The target was a zinc finger of the kind found in ubiquitin hydrolases and other proteins, from Nitrosocosmicus: MSKNDQQGQCEHIVQADLKRSGNTQGCEECEKTGSEWVHLRLCLTCGHVGCCDASRNKHGTKHFKDTMHPVIKSYEPGESWKWCFVDEIFAE

The starting design was a 68-residue minibinder: QPRLSRYFQRYIKQAKTPDAIELLAKAIIKHLRRKKAAGELSDPEDRRFYEEFQDDPELAKEYLKQLQ

The two are predicted to dock like this:
Amino acid sequence: MSKNDQQGQCEHIVQADLKRSGNTQGCEECEKTGSEWVHLRLCLTCGHVGCCDASRNKHGTKHFKDTMHPVIKSYEPGESWKWCFVDEIFAE
Amino acid sequence: QPRLSRYFQRYIKQAKTPDAIELLAKAIIKHLRRKKAAGELSDPEDRRFYEEFQDDPELAKEYLKQLQ
Repeated sequence: MSKNDQQGQCEHIVQADLKRSGNTQGCEECEKTGSEWVHLRLCLTCGHVGCCDASRNKHGTKHFKDTMHPVIKSYEPGESWKWCFVDEIFAE
Repeated sequence: QPRLSRYFQRYIKQAKTPDAIELLAKAIIKHLRRKKAAGELSDPEDRRFYEEFQDDPELAKEYLKQLQ
């Protein structure tokens, strides 16, 4: 692998459970309160499904802040990207 | 097409929401900052992107929207 490819990878993403299923269909916290979300993010540590930062409540980012689980995956059809909050790395 | 490093070109098409585009902009700026610090920021398109947007992630986000 080239040096740039290796530096573009993050240990948290490498160790993430890439086949993790979501615990809920929608944003877990929003469903409990009847709130709306825009798009969904899946925590690859524990399966938490939280709303994105374009949403009013931003539960995906709140979940990171509460748990320090480092990696989310987009939970939207047609999107395959992951984000590491700790290293600020965007990956497939 | 060498506007950005090859690492990010495929993600530009996948970042379909404003918050995803913002995350991508931060990632590109951080990546290019690291390359500059290591003396590896040699691609003229990457260098121009970094010089223009390193302190303005909102402007970077708007630019990335145009590439989609």

The site centered on the target's aromatic W81, W83 and F90, with charged residues such as R41, D53 and E92 around them. The binder met it with its first two helices and the loop between them. All structures and outcomes here were computed, and none was confirmed by experiment. In the changes below, the positions are the binder's.

The first candidate was K35E, at a helix 2 lysine that only grazed the target's N4. It was predicted to be neutral, and the starting sequence remained the working design. The glutamate rested against the target's K3, while binder D19 lost its packing on target D53. This peripheral position apparently tolerated either charge.

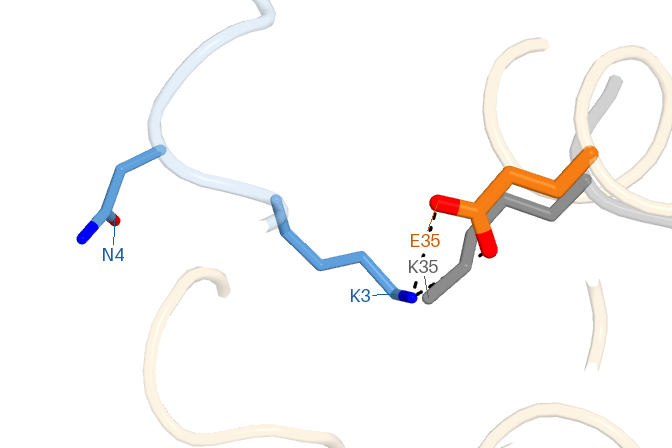
K35E beside the target's K3 and N4, with the old side chain gray, the new one orange and target residues blue. Here and below, any dashes link polar atoms that lie close in one sampled model; some don't hold up in repeat predictions, and the text doesn't count them.

R10N/Q14Y changed helix 1, where R10 formed a salt bridge with the target's E92 and Q14 hydrogen-bonded to its S80 and E92. The modelled interaction got much weaker, and the binder could not be placed reliably. Asparagine has no charge and tyrosine is much bulkier than glutamine, so either could have disturbed the hold on E92.

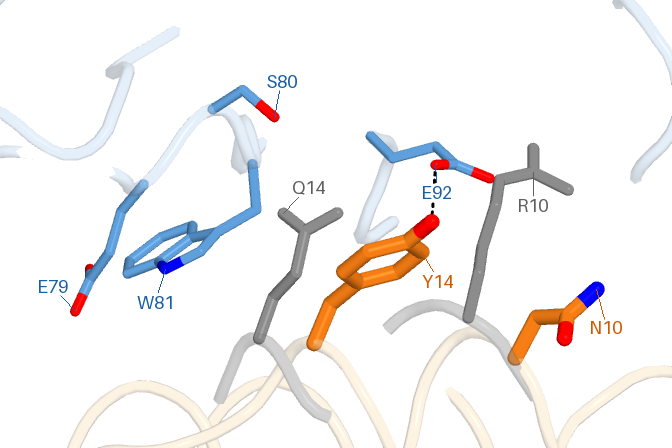
R10N/Q14Y with the target's E79, S80, W81 and E92.

K35D returned to the lysine near the target's N4. This candidate was inferior by the score, and its position was uncertain. Since glutamate had been tolerated, charge was an unlikely cause. Aspartate's shorter reach or poorer fit in helices may have mattered.

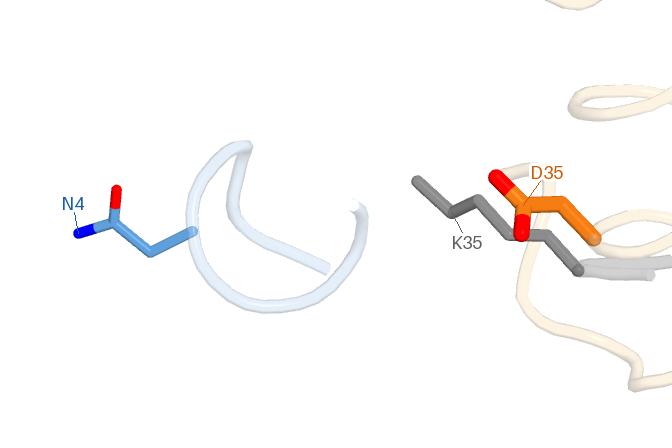
K35D near the target's N4.

Q14R/K30Y replaced the glutamine bonded to the target's S80 and E92, and a helix 2 lysine that hydrogen-bonded to the backbone of target D87. The pair was predicted to be strongly deleterious, with no dependable structure. Losing either polar link could have been responsible.

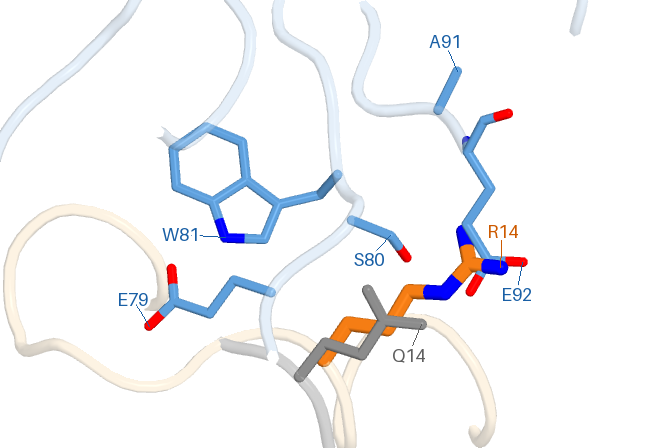
Q14R, overlaid on the earlier design's pose, among the target's E79, S80, W81, A91 and E92.

L24M altered a helix 2 leucine that lay against the target's F90. The result was expected to be a weaker binder, and its contacts could not be read with confidence. Methionine is also hydrophobic, so leucine's particular shape probably suited the ring better.

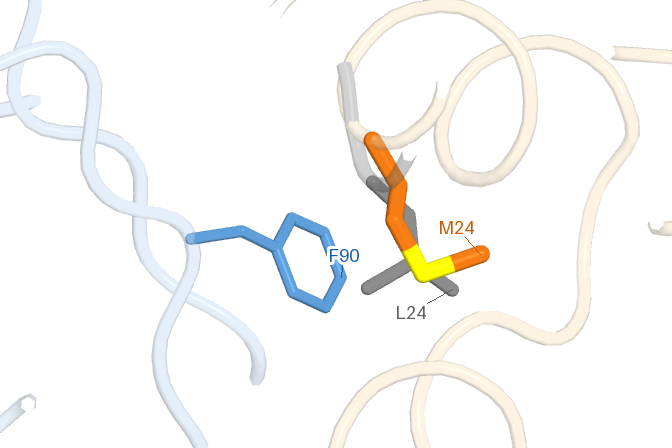
L24M next to the target's F90.

A20P put proline early in helix 2, where alanine sat against the target's W81. By the score it was far inferior, and no convincing complex emerged. Proline's ring may have crowded the tryptophan or distorted the start of the helix.

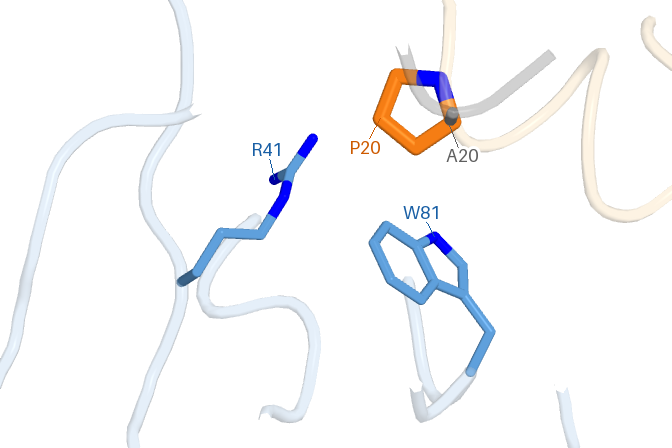
A20P with the target's R41 and W81.

In the connecting loop, T17W replaced a threonine that touched the target's H39 and hydrogen-bonded to its R41. The modelled interaction weakened and the placement became unreliable. Tryptophan may have been too large and hydrophobic for this polar spot.

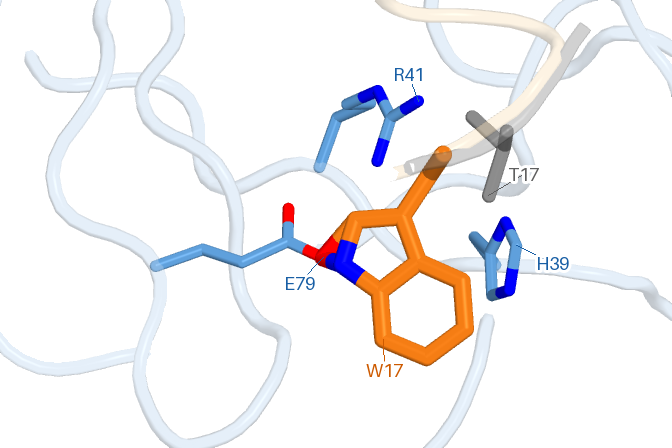
T17W among the target's H39, R41 and E79.

A27K lengthened a helix 2 alanine that lay just within reach of the target's W83, E88 and F90. The change was predicted to be very deleterious and left the binding mode unresolved. The alanine's light contact may have concealed a tight space with no room for a long, charged chain.

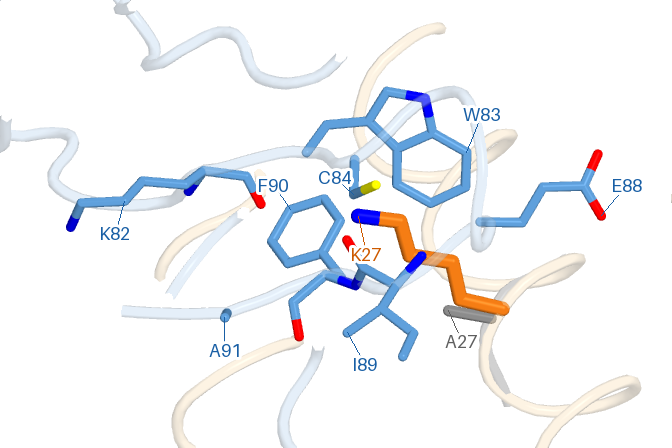
A27K, overlaid on the earlier design's pose, with the target's K82, W83, C84, E88, I89, F90 and A91.

T17H/L23K changed the loop threonine by the target's H39 and R41, along with a helix 2 leucine nestled against its W81, W83 and F90. This candidate was superior by the score and became the working design. H17 kept the contact with H39 and hydrogen-bonded to the target's E79 in place of R41. K23 still lay on W83 and added a salt bridge to target D53. Elsewhere, binder A15 gained contact with target F90, and binder D19 lost contact with target A54. Lysine plausibly fitted because its hydrocarbon stem can cover a ring while its tip reaches an acid, though the gain could not be assigned to either change alone.

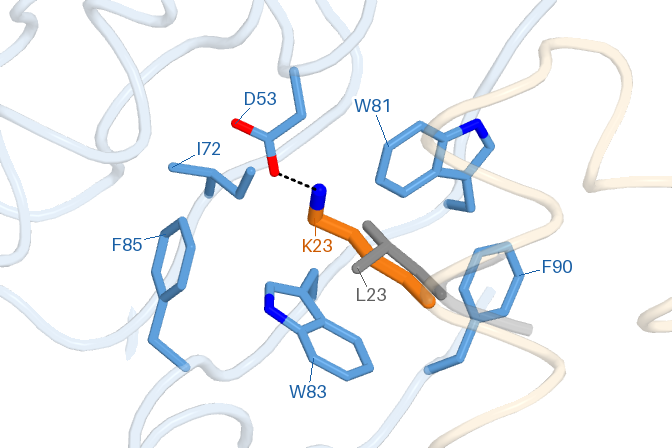
L23K with the target's D53, I72, W81, W83, F85 and F90.

D19R/K23I replaced that new lysine and a helix 2 aspartate, which formed a salt bridge with the target's R41 and touched its C52 and D53. A much weaker binder was expected, and the prediction gave no trustworthy arrangement. Arginine would face another positive charge, and isoleucine could not pair with D53, so both salt bridges were presumably lost.

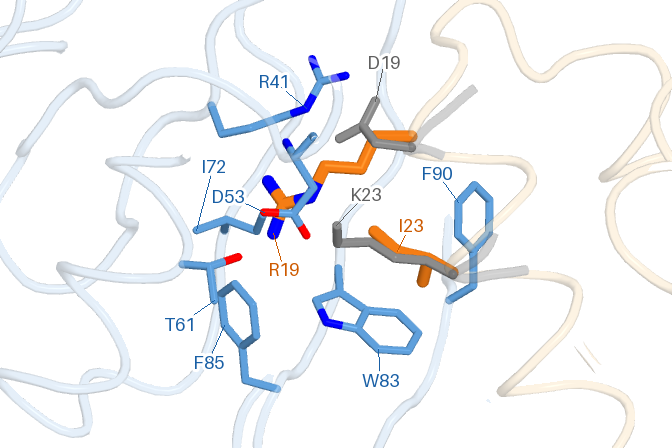
D19R/K23I, overlaid on the earlier design's pose, with the target's R41, D53, T61, I72, W83, F85 and F90.

A15S/L24M changed a loop alanine and a helix 2 leucine that both touched the target's F90. The modelled interaction became far weaker, leaving the contacts unclear. Methionine had already fared poorly alone in the starting design, and serine's hydroxyl beside a nonpolar ring may have added to the cost.

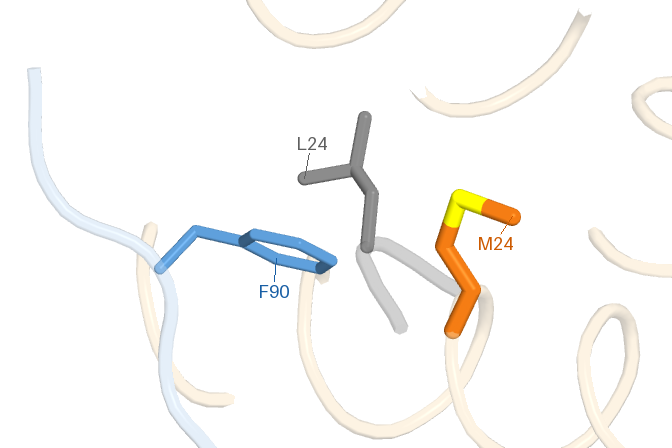
L24M against the target's F90.

Y11E/K23N swapped out a helix 1 tyrosine lying on the target's F90 and A91, and the lysine spanning its D53 and W83. Together they were predicted to be highly deleterious, and the binder found no well-defined position. Glutamate would trade aromatic packing for a negative charge near an acidic stretch of the target, while asparagine lacks lysine's reach and charge. Either might explain the drop.

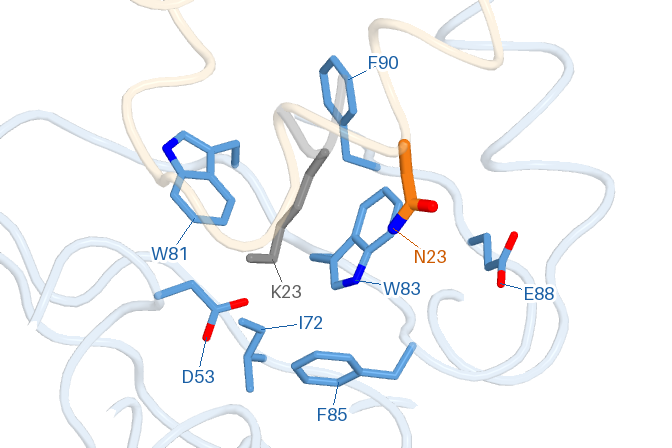
K23N with the target's D53, I72, W81, W83, F85, E88 and F90.

A15S/D19P altered the alanine on the target's F90 and the aspartate paired with its R41. The candidate proved far inferior by the score, with a doubtful structure. Proline cannot make the salt bridge, a likely cost, but the serine's share remained unknown.

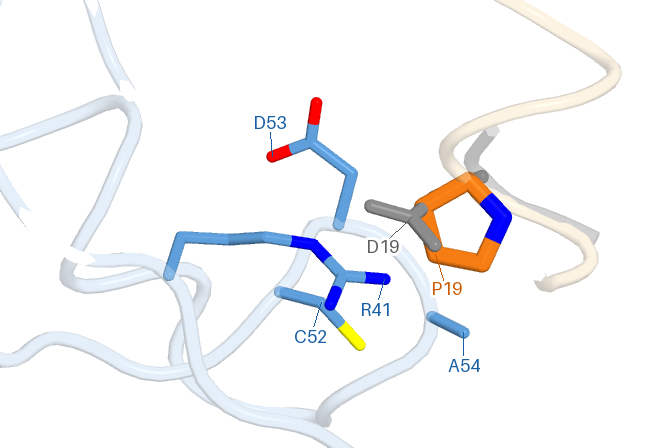
D19P, overlaid on the earlier design's pose, beside the target's R41, C52, D53 and A54.

A20P was then tried in the new working design, where the alanine touched the target's F90 as well as W81. Again the modelled interaction was much weaker and the placement uncertain. The same result in both backgrounds suggested that alanine's small size or ordinary backbone mattered here.

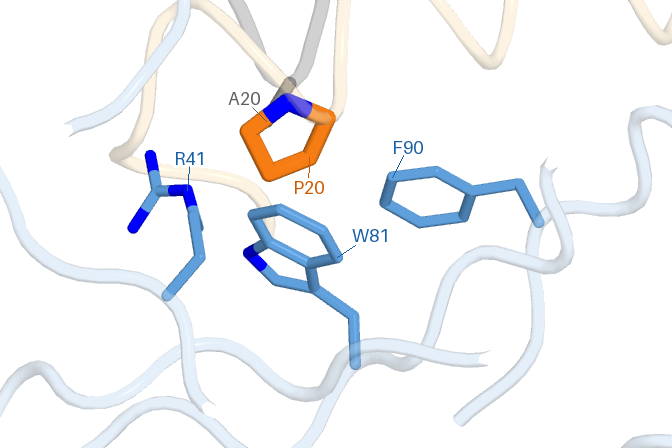
A20P, overlaid on the earlier design's pose, with the target's R41, W81 and F90.

L24I exchanged the leucine on the target's F90 for its isomer. This was expected to be a far weaker binder, and no reliable complex was obtained. Isoleucine branches closer to the backbone, which changes its packing and suits helices less well. As with methionine, hydrophobicity alone seemed insufficient.

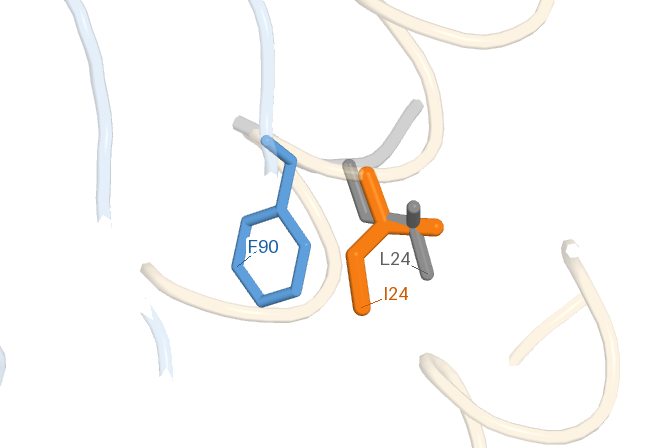
L24I beside the target's F90.

D19E added a methylene to the aspartate that paired with the target's R41 and touched its C52 and D53. The change was predicted to be severely deleterious, and the binder's position could not be trusted. The charge was preserved, so the salt bridge or the space around it probably called for aspartate's shorter length.

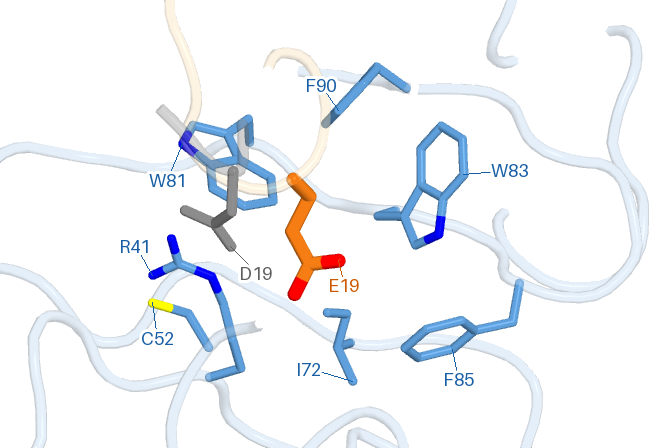
D19E with the target's R41, C52, I72, W81, W83, F85 and F90.

F8W enlarged a helix 1 phenylalanine that had no consistent contact with the target. The modelled interaction got much stronger, and this became the working design. W8 packed against the target's Q6, and the binder also gained packing from R10 onto target E92 and from Q14 and K23 onto target W81. The larger ring may have reached the target's N-terminal helix and helped seat the rest of the binder, although its own contact hardly explained so large a gain.

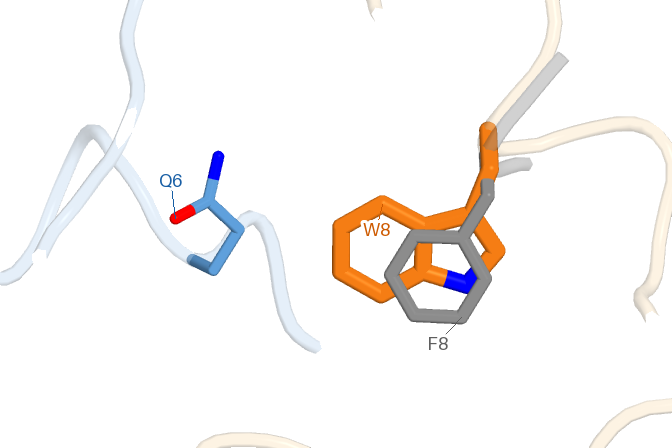
F8W next to the target's Q6.

The best design overall carried F8W/T17H/L23K. It had a confidently predicted interface and was far superior to the start by the score: QPRLSRYWQRYIKQAKHPDAIEKLAKAIIKHLRRKKAAGELSDPEDRRFYEEFQDDPELAKEYLKQLQ

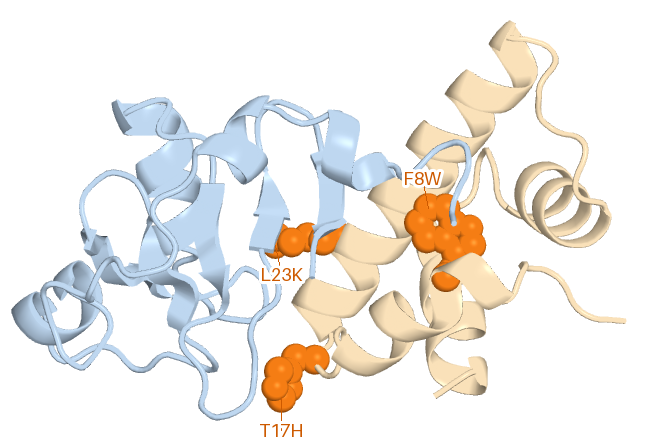
The final complex, with the target pale blue, the binder pale orange and the side chains that differ from the start as orange spheres.

For this target, the predictions favor closely fitted nonpolar side chains over W81 and F90: alanine at binder position 20 and leucine at 24. Alanine also suits 27, against the target's I89. Y11 and A15 complete the cover on F90, though neither was changed alone.

Around that core, they favor complementary polar groups. Aspartate at 19 pairs with the target's R41. Lysine at 23 reaches D53 while lying on W81 and W83, and was favored together with histidine at 17, which meets H39 and E79. The binder's R10 and K30 form salt bridges with the target's E92 and E88, and its Q14 rests on W81, although these too were varied only in combination. Tryptophan is preferred at 8, where it joins the binder's Y7, Y11, H31 and R34 in engaging the target's N-terminal stretch from D5 to Q9.

The predictions argue against proline at 20, lysine at 27, tryptophan at 17 and aspartate at 35. They also argue against assuming that a similar side chain will do, since glutamate at 19 and methionine or isoleucine at 24 all weakened the modelled interaction.